# Reading a two-helix minibinder on a phosphatase, one mutant at a time

The surface in question is a mixed patch on a dual specificity protein phosphatase from Prosthecobacter sp.: a greasy centre, a loop with an exposed arginine, and an edge rich in histidine and arginine. A 65-residue minibinder covers it with two helices and a short N-terminal stretch.

Target: MTFITDTIAIGNCHDAEDLAVQEQAGIRSILCLNGLLSRFTAADCGVEALTSYHFRDGSGNDPRLFERAVSLVGKYSQQHPKLLVHCHAGKSRSVMVVASHLVRQHGWDLPQALEFIRARRPEIMAPQLLLAVWDVNNEGKIA

Starting binder: NPSKFSDEELEQQMRELEEMIDYLVEKAKNGDLSIRGALRLLIYIEERPDVRAAKREHEARRAAQ

The predicted pose of the binder on its target:
């Protein structure tokens, strides 16, 4: 589990199950992107807020669902710090959602946001491959 | 949306579920599985398509008695 900002962490599916590590890190909200937590409430997970979506790894996701996930990063990190954003490996889906949030928050382009995350979590999928796999358009947005 | 996933992507989703089950089973074998972790393990096992299908068939047979 890696903090990208003071309030936003990226993790894998093991981080999503590790209550002790989450409590020690001060996790108060979770955004799950691999559907793992779809049958649980926030209370079941020991947090104040929880949303679970099932994203494809790469292209083909509903753009509205992706937009909702990006908006929840801003909401949960502000209202329920600290936020864990996770998928299976914490290398693609969670990275792209957090990167898109950073684009909005800082006015960066998407490659800048991906390099910011990579500097902190070097195990992420290479930024050039992420841009190709997720069908990023000429404006730096998920298509 | 299941209609958007290829057979290969659905197989990946199943692999991810099985990997999580195996991880929690390993934690249990090492004495590291909490009660909450055990409850999650049971729910993940129930999410397997073959287990869900078997439970629906069993419930339907009981309701017909």
């Amino acid at each position: 589990m890696t903090f990208i900002t003071d309030t936003i962490a990226i993790g894998n599916c093991h981080d999503a199950e590790d209550l002790a590590v989450q409590e020690q890190a001060g996790i108060r909200s979770i955004l799950c992107l691999n559907g793992l937590l779809s049958r649980f409430t926030a209370a079941d997970c020991g947090v104040e807020a929880l949303t679970s979506y099932h994203f494809r790894d790469g292209s083909g996701n509903d753009p509205r669902l992706f937009e909702r996930a990006v908006s929840l990063v801003g909401k949960y990190s502000q209202q329920h710090p600290k936020l864990l954003v996770h998928c299976h490996a914490g290398k693609s889906r969670s990275v792209m959602v957090v990167a898109s949030h950073l684009v909005r928050q800082h006015g960066w382009d998407l490659p800048q946001a991906l390099e910011f995350i990579r500097a902190r979590r070097p195990e992420i999928m290479a930024p050039q491959l992420l841009l190709a796999v997720w069908d990023v358009n000429n404006e730096g947005k998920i298509a | 949306n299941p209609s958007k996933f290829s057979d290969e992507e659905l197989e990946q989703q199943m692999r991810e579920l099985e990997e999580m089950i195996d991880y929690l089973v390993e934690k249990a074998k090492n004495g590291d599985l909490s009660i909450r972790g055990a409850l999650r393990l049971l729910i993940y096992i129930e999410e397997r398509p073959d287990v869900r299908a078997a439970k629906r068939e069993h419930e339907a047979r009981r309701a017909a008695q």

On the target, Cys13, His14, Glu17 and Leu19 supply helical surface, Leu36 to Phe40 form the central loop, and His54 to Asp57 lie to one side. His88 and Arg93 belong to the signature catalytic motif of this enzyme family.

In the starting binder, helix 1 sends Glu9 to the target's Arg56, Glu16 to Arg93, and Met20 and Tyr23 to the Cys13/His14 region. Helix 2 places Arg40 by Glu17, Ile43 and Tyr44 over the central loop, and Glu47 against Arg39.

Everything here, structures and outcomes alike, is computed by models; nothing has been tested at the bench. Each mutant is compared with the reference, meaning the best design so far.

## 1. E9I + R36Y + E47Y

Our model suggests that E9I + R36Y + E47Y enhances recognition of the target, and this mutant becomes the reference. Glu9 made a salt bridge with the target's Arg56; Ile9 rests on Arg56 and His54 instead. On helix 2, Arg36 touched Leu19 and hydrogen-bonded to the backbone of Asp44, whereas Tyr36 covers Glu17, Leu19 and Cys45. Tyr47 keeps contact with Arg39 without the salt bridge Glu47 had. Broader nonpolar and aromatic contact may outweigh the lost charge pairs, but the three mutations can't be separated.

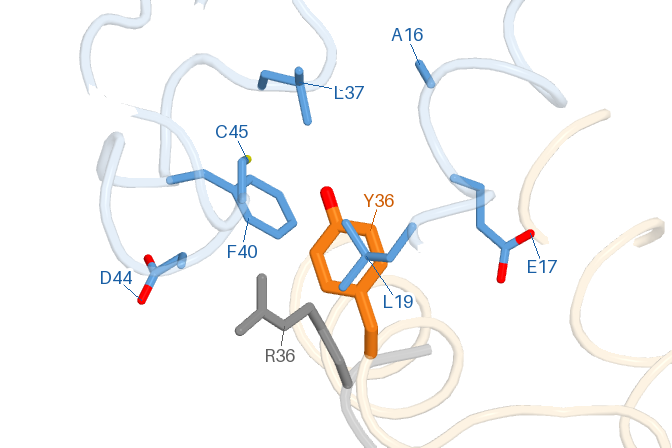
R36Y beside the target's Glu17, Leu19, Asp44 and Cys45, with the old side chain in gray, the new one in orange and the target's residues in blue. Throughout, dashed lines are the polar contacts of just the one model drawn; the description keeps to bonds found in a majority of the models.

## 2. Q12N + L17K

The predicted affinity of the Q12N + L17K variant for the target decreases sharply, so the reference stays. Both residues sit on helix 1. Gln12 lies against the target's Arg56 and hydrogen-bonds to Asp57, while Leu17 covers Leu36. The mutant's complex can't be modelled reliably, so its new contacts are unknown. A likely contributor is Lys17, which would put a charge where a nonpolar side chain met Leu36; the share due to the shorter Asn12 is unclear.

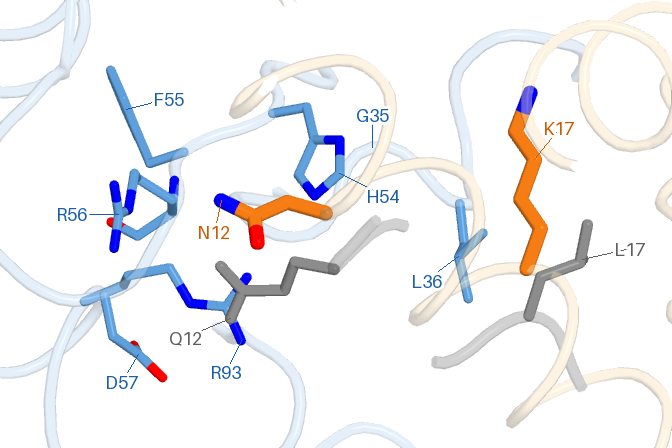
Q12N and L17K near the target's Leu36, Arg56 and Asp57, with the variant laid onto the earlier design's pose.

## 3. I43V

With I43V, predicted binding improves, and the mutant becomes the reference. Residue 43 is on helix 2, facing the target's central loop. Ile43 touches Arg39 and Phe40, and Val43 touches the same two residues with one carbon fewer. Elsewhere, Gln12 loses a hydrogen bond to Asp57. The listed contacts therefore don't account for the gain; perhaps the slightly smaller side chain simply fits better.

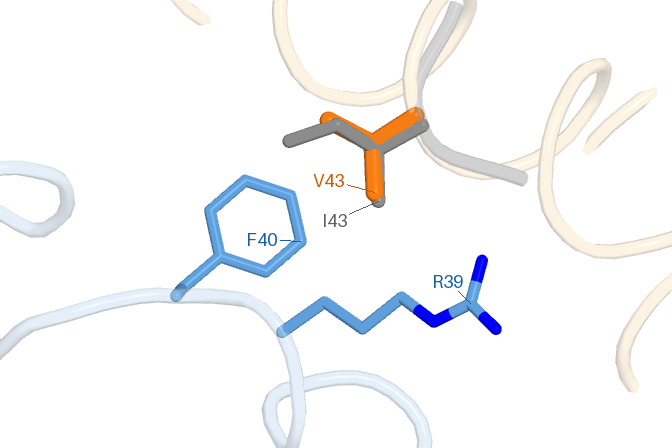
I43V against the target's Arg39 and Phe40.

## 4. P2L

With P2L, the binder is expected to bind more tightly, and the mutant takes over as the reference. Pro2, in the N-terminal loop, has no lasting contact with the target. Leu2 only grazes Arg39 and His54. More changes around it: Phe5 now rests on His54, Gln13 hydrogen-bonds to the backbone of Asn34, and Tyr47 reaches Leu36. In exchange, Glu8 loses its salt bridge with Arg56 and Ile9 leaves His54. The benefit may be mostly indirect, since Leu2 itself touches so little.

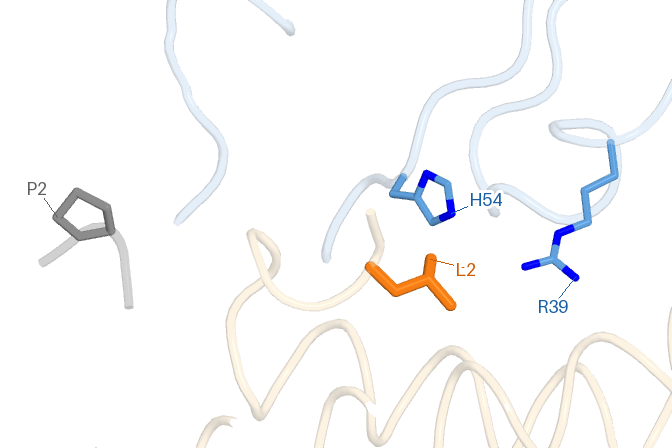
P2L near the target's Arg39 and His54, with the old binder laid onto the new pose.

## 5. E16S + E19R + E46D

Following E16S + E19R + E46D, this binder is predicted to bind the target far less tightly, and the reference is unchanged. On helix 1, Glu16 forms a salt bridge with the target's Arg93 and touches His88, to which Glu19 hydrogen-bonds. Glu46, on helix 2, has only slight contact with Arg39. No trustworthy placement emerges for the mutant. Two of the changes remove negative charge beside a basic edge of the target, which probably hurts, though the blame can't be divided.

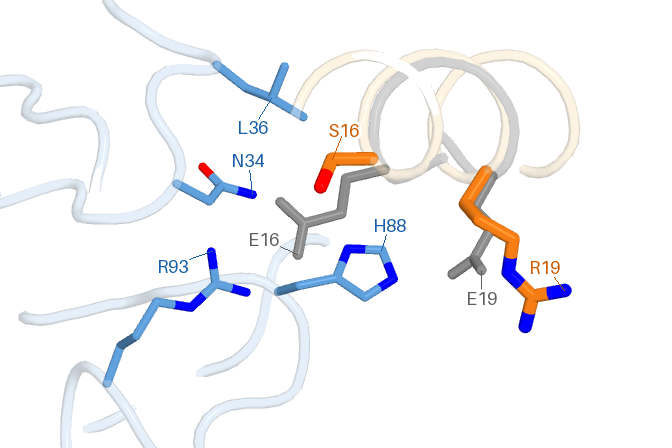
E16S and E19R near the target's His88 and Arg93, with the variant laid onto the earlier design's pose.

## 6. Y23E + Y47W

Our model suggests that Y23E + Y47W strongly hinders recognition of the target, so the reference holds. Tyr23, on helix 1, lies against the target's His14. Glu23 still touches His14 and hydrogen-bonds to it, but now sits close to the like-charged Glu17. On helix 2, Trp47 keeps Tyr47's contacts with Leu36 and Arg39 but loses its hydrogen bond to His54. Repulsion between Glu23 and Glu17 is a plausible part of the loss; the cost of Trp47 can't be isolated.

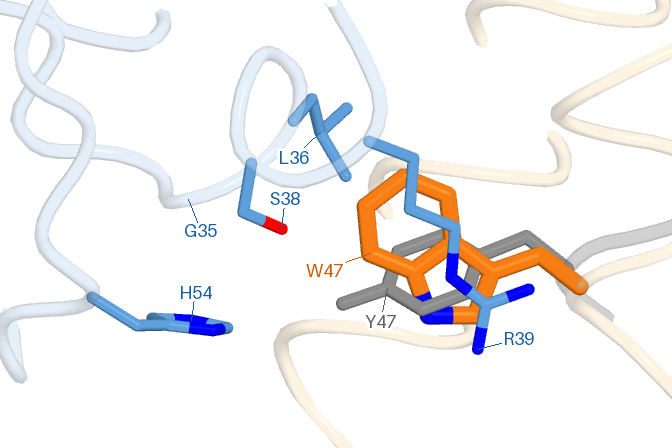
Y47W near the target's Leu36, Arg39 and His54.

## 7. Q13L + Y47E

The Q13L + Y47E variant's predicted affinity for the target decreases by a large margin, and the reference remains. Gln13, on helix 1, hydrogen-bonds to His54 and to the backbone of Asn34. Tyr47, on helix 2, touches Leu36 and Arg39 and also hydrogen-bonds to His54. The mutant has no dependable modelled pose. Glu47 was present in the starting binder, where it paired with Arg39, so its charge alone is not an obvious culprit. The contacts leave this result unexplained.

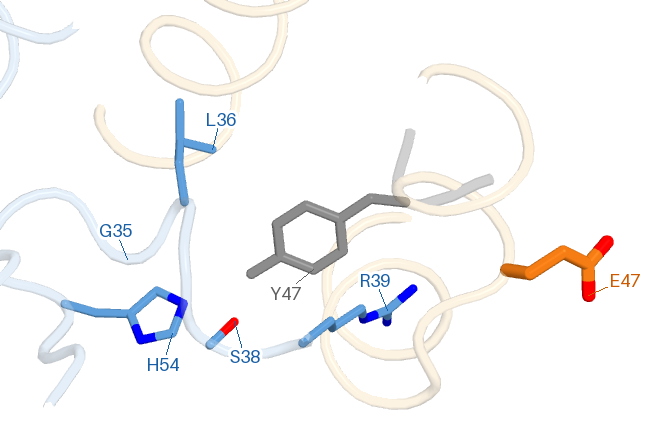
Y47E near the target's Leu36, Arg39 and His54, with the variant laid onto the earlier design's pose.

## 8. L2I

With L2I, predicted binding weakens, and the reference stays in place. Leu2 grazes the target's Arg39 and His54 from the N-terminal loop; Ile2 has no lasting contact. Three other contacts vanish too: Gln12 to the backbone of Phe55, Gln13 to the backbone of Asn34, and Tyr47 against Leu36. Leucine and isoleucine match in size and greasiness, so side-chain shape is the likeliest difference, though why it matters here isn't clear.

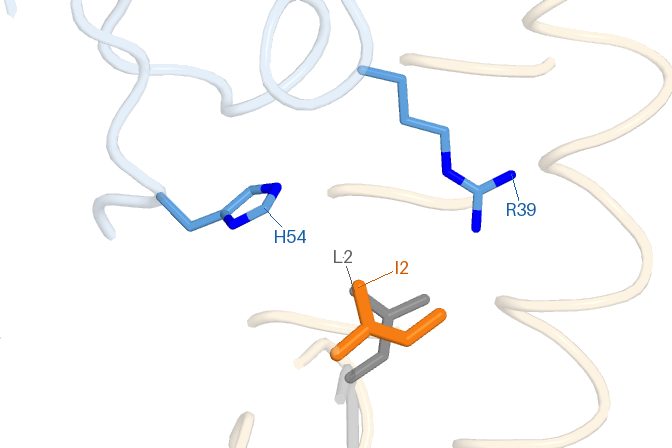
L2I near the target's Arg39 and His54.

## 9. Q13N + L17W + Y44V

With Q13N + L17W + Y44V, the binder is expected to bind much less tightly, so the reference is kept. Gln13 hydrogen-bonds to the target's His54 and the backbone of Asn34, and Leu17 covers Leu36. From helix 2, Tyr44 also covers Leu36 and hydrogen-bonds to its backbone. The model finds no convincing arrangement for the mutant. Valine lacks both the ring and the hydroxyl of Tyr44, which may contribute, but three simultaneous mutations hide their separate effects.

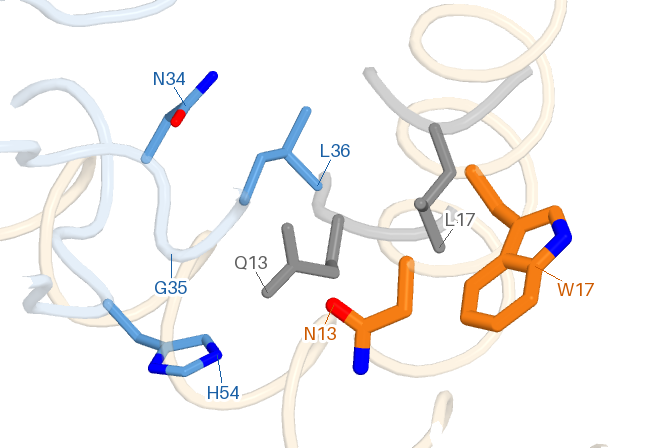
Q13N and L17W near the target's Asn34, Leu36 and His54, with the variant laid onto the earlier design's pose.

## 10. Q12E

Following Q12E, this binder is predicted to bind the target less tightly, and the reference doesn't change. Gln12 hydrogen-bonds to the backbone of the target's Phe55 and Asp57 and touches Arg56. Glu12 keeps the Arg56 contact and the bond to Asp57's backbone, and gains a salt bridge with Arg93. It loses the bond at Phe55 and brings a negative charge close to Asp57. That repulsion may offset the new salt bridge; neutral Gln12 avoids it.

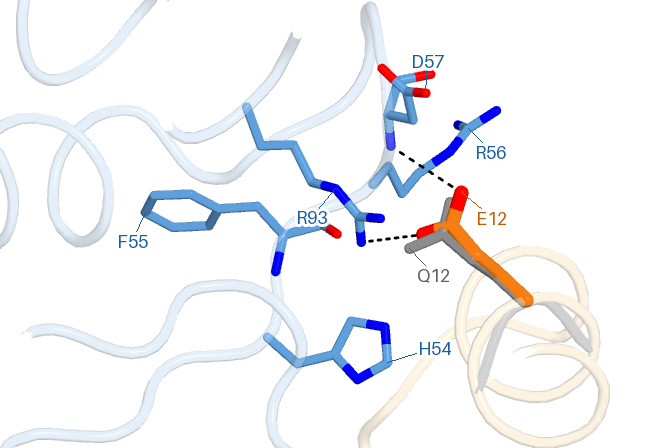
Q12E near the target's Phe55, Arg56, Asp57 and Arg93.

## 11. Y23Q + S34Y

Our model suggests that Y23Q + S34Y strongly hinders recognition of the target; the reference carries on. Tyr23 lies against the target's His14 from helix 1, while Ser34, in the loop between the helices, has only a slight contact with Glu17. The mutant's modelled pose is too uncertain to read. Gln23 has no aromatic ring to set against His14, which may explain some of the loss, but S34Y could share responsibility.

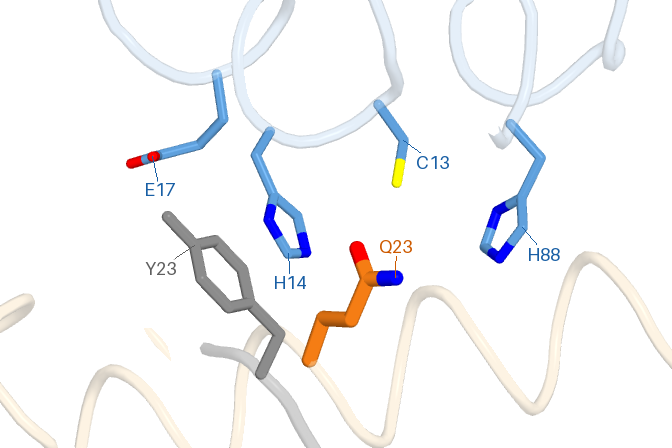
Y23Q near the target's His14 and Glu17, with the variant laid onto the earlier design's pose.

## 12. Q13V + E19D

The Q13V + E19D variant's predicted affinity for the target increases, and it becomes the reference. Gln13 gives up hydrogen bonds to the target's His54 and Asn34 backbone; Val13 makes only light contact with Leu36 and His54. Asp19 is shorter than Glu19 but keeps both the negative charge and the hydrogen bond to His88. Tyr47 loses its contact with Leu36. On paper this mutant has fewer contacts, so they don't explain the improvement, and neither mutation can claim it alone.

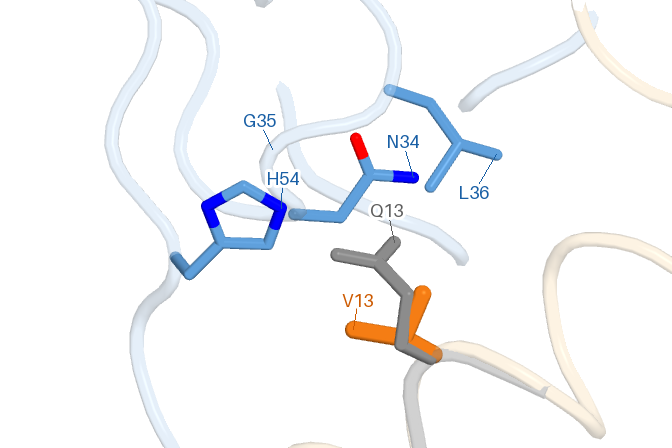
Q13V near the target's Asn34, Leu36 and His54.

## 13. D22A + R40F

With D22A + R40F, predicted binding weakens, so the reference stays. Residue 22 has no steady target contact before or after. Arg40, on helix 2, hydrogen-bonds to the backbone of the target's Ala16 and lies against Glu17, Leu37 and Phe40. Phe40 of the binder keeps those three neighbours and adds Leu19, but its side chain can't hydrogen-bond or carry a positive charge near Glu17. That is a reasonable explanation, with D22A's part unknown.

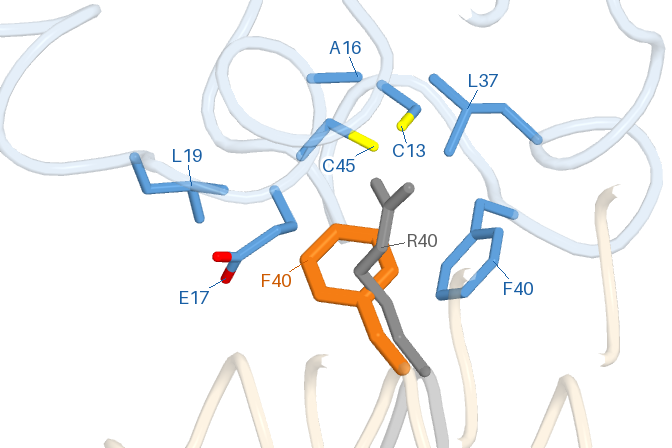
R40F near the target's Ala16, Glu17, Leu19 and Phe40.

## 14. Y44E

With Y44E, the binder is expected to bind far less tightly, and the reference is retained. This is a single mutation, so the predicted loss belongs to position 44. Tyr44 covers the target's Leu36 and hydrogen-bonds to its backbone from helix 2. No reliable pose is available for Glu44. Swapping an aromatic ring for a negative charge beside a leucine is probably unfavorable.

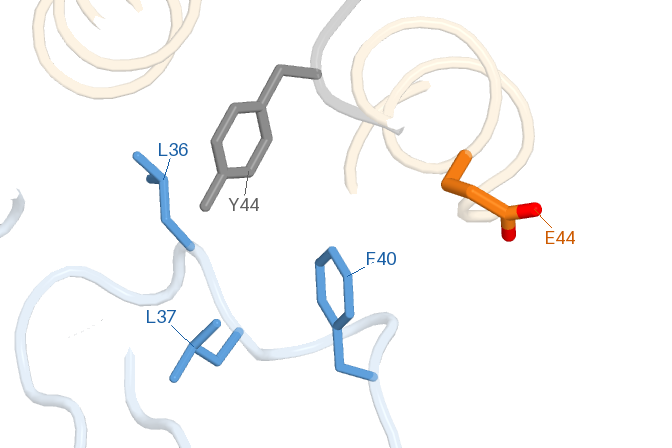
Y44E near the target's Leu36, Leu37 and Phe40, with the variant laid onto the earlier design's pose.

## 15. N1S + F5L + Y44L

Following N1S + F5L + Y44L, this binder is predicted to bind the target less tightly, leaving the reference as it was. Residue 1 has no steady contact in either version. Leu5 still touches the target's His54, as Phe5 does. Leu44 still covers Leu36 but cannot make Tyr44's hydrogen bond to the backbone there. Losing that polar contact may matter, although the two loop mutations came along with it.

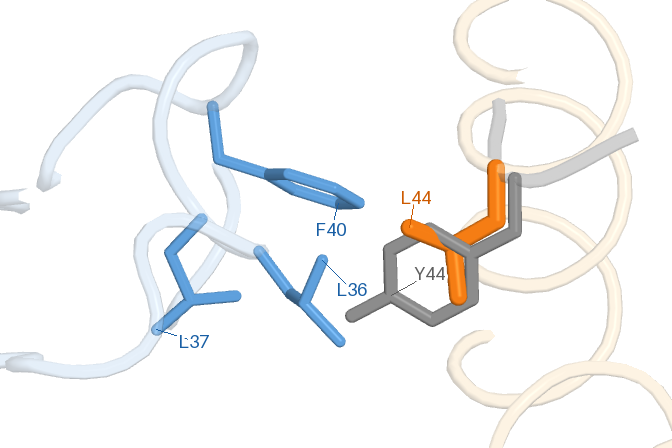
Y44L near the target's Leu36, Leu37 and Phe40.

## 16. E16G + V43M + E46Y

Our model suggests that E16G + V43M + E46Y strongly hinders recognition of the target, and the reference survives. Glu16 touches the target's His88 and forms a salt bridge with Arg93; Gly16 only skims His88 and Leu36. Met43 retains Phe40 but drops Arg39, and Tyr46 has the same faint contact with Arg39 as Glu46. Losing the charge pair with Arg93 is a likely factor, though not an isolated one.

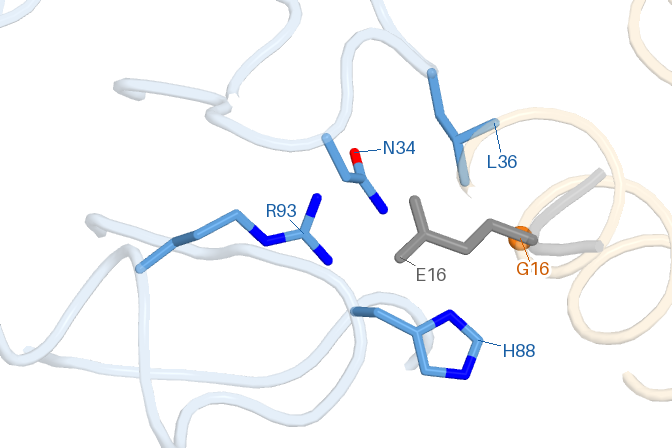
E16G near the target's Leu36, His88 and Arg93.

## 17. R40F + R62E

The R40F + R62E variant's predicted affinity for the target decreases sharply, so the reference remains. Arg62 is far along helix 2 and has no steady target contact, nor does Glu62. At position 40, phenylalanine again gains the target's Leu19 but loses the hydrogen bond to Ala16's backbone, and Tyr36 lets go of Glu17 and Cys45. The lost polar role of Arg40 is again a plausible cause; the contacts don't reveal what R62E adds.

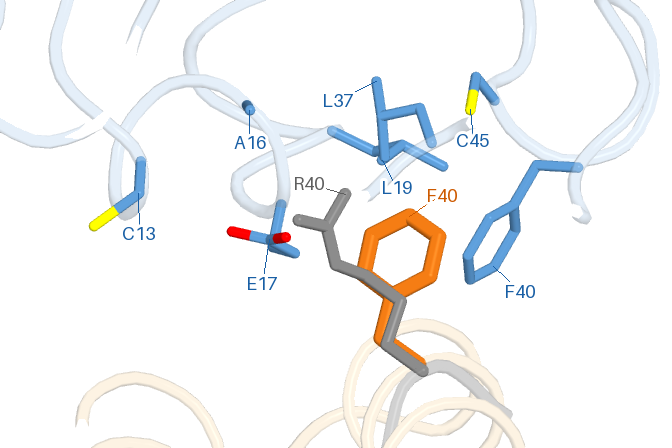
R40F near the target's Ala16, Glu17, Leu19 and Cys45.

## 18. E8V + Y23Q + L24A

With E8V + Y23Q + L24A, predicted binding weakens greatly, and the reference is not replaced. All three residues are on helix 1: Glu8 touches the target's Arg56, Tyr23 touches His14, and Leu24 touches Glu17. The mutant's pose can't be trusted, so its contacts can't be compared. Each mutation removes charge, aromatic surface or bulk from a contacting residue, and together they may thin the interface too far.

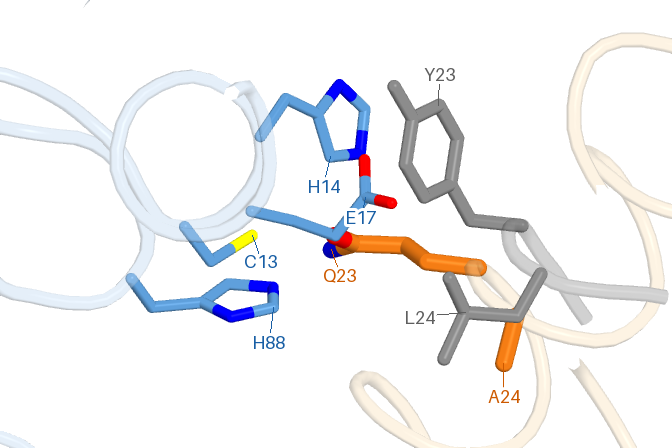
Y23Q and L24A near the target's His14 and Glu17, with the variant laid onto the earlier design's pose.

## What this target wants from a binder

The best design overall is the mutant from trial 12, carrying P2L + E9I + Q13V + E19D + R36Y + I43V + E47Y relative to the start. It is predicted to bind far better than the starting binder, with a confidently modelled interface.

Final binder: NLSKFSDEILEQVMRELEDMIDYLVEKAKNGDLSIYGALRLLVYIEYRPDVRAAKREHEARRAAQ

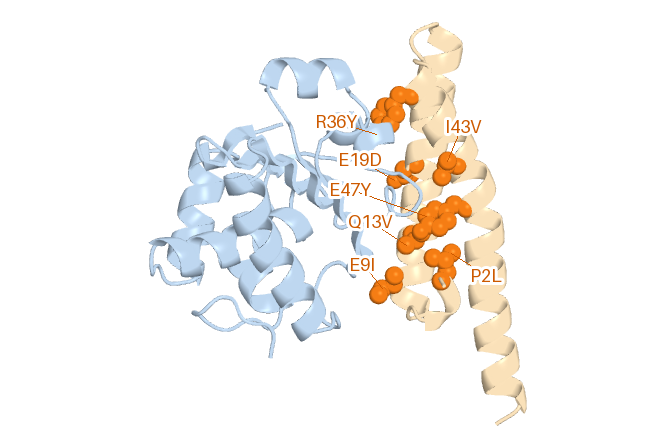
The whole final complex, with the target in pale blue, the binder in pale orange and the side chains that differ from the start as orange spheres.

The clearest lesson is at position 44. The predictions favor tyrosine, which covers the target's Leu36 and hydrogen-bonds to its backbone. Glutamate alone is strongly disfavored, and valine and leucine also appear only in weaker mutants.

Near Arg56 and Asp57, they favor a neutral glutamine at position 12 over glutamate; asparagine was tried only alongside L17K. Toward His88 and Arg93, keep acidic residues at 16 and 19: aspartate at 19 is compatible with improvement, while mutants without Glu16 fare much worse, always with other changes present.

Tyrosine at 23, against His14, looks valuable, since every mutant lacking it drops sharply, though never as a lone mutation. Arginine at 40 likewise looks better than phenylalanine beside Ala16 and Glu17. At 43, a compact valine is favored over isoleucine; methionine was tested only in a losing combination.

Tyrosines at 36 and 47 and isoleucine at 9 arrived together in an improved mutant, so their individual worth is unsettled. Position 13 tolerates valine despite the lost hydrogen bonds, and position 2 prefers leucine to proline or isoleucine. Avoid adding negative charge near the target's Glu17 or Asp57, and don't judge a mutant by its number of contacts alone: some predicted gains come with fewer.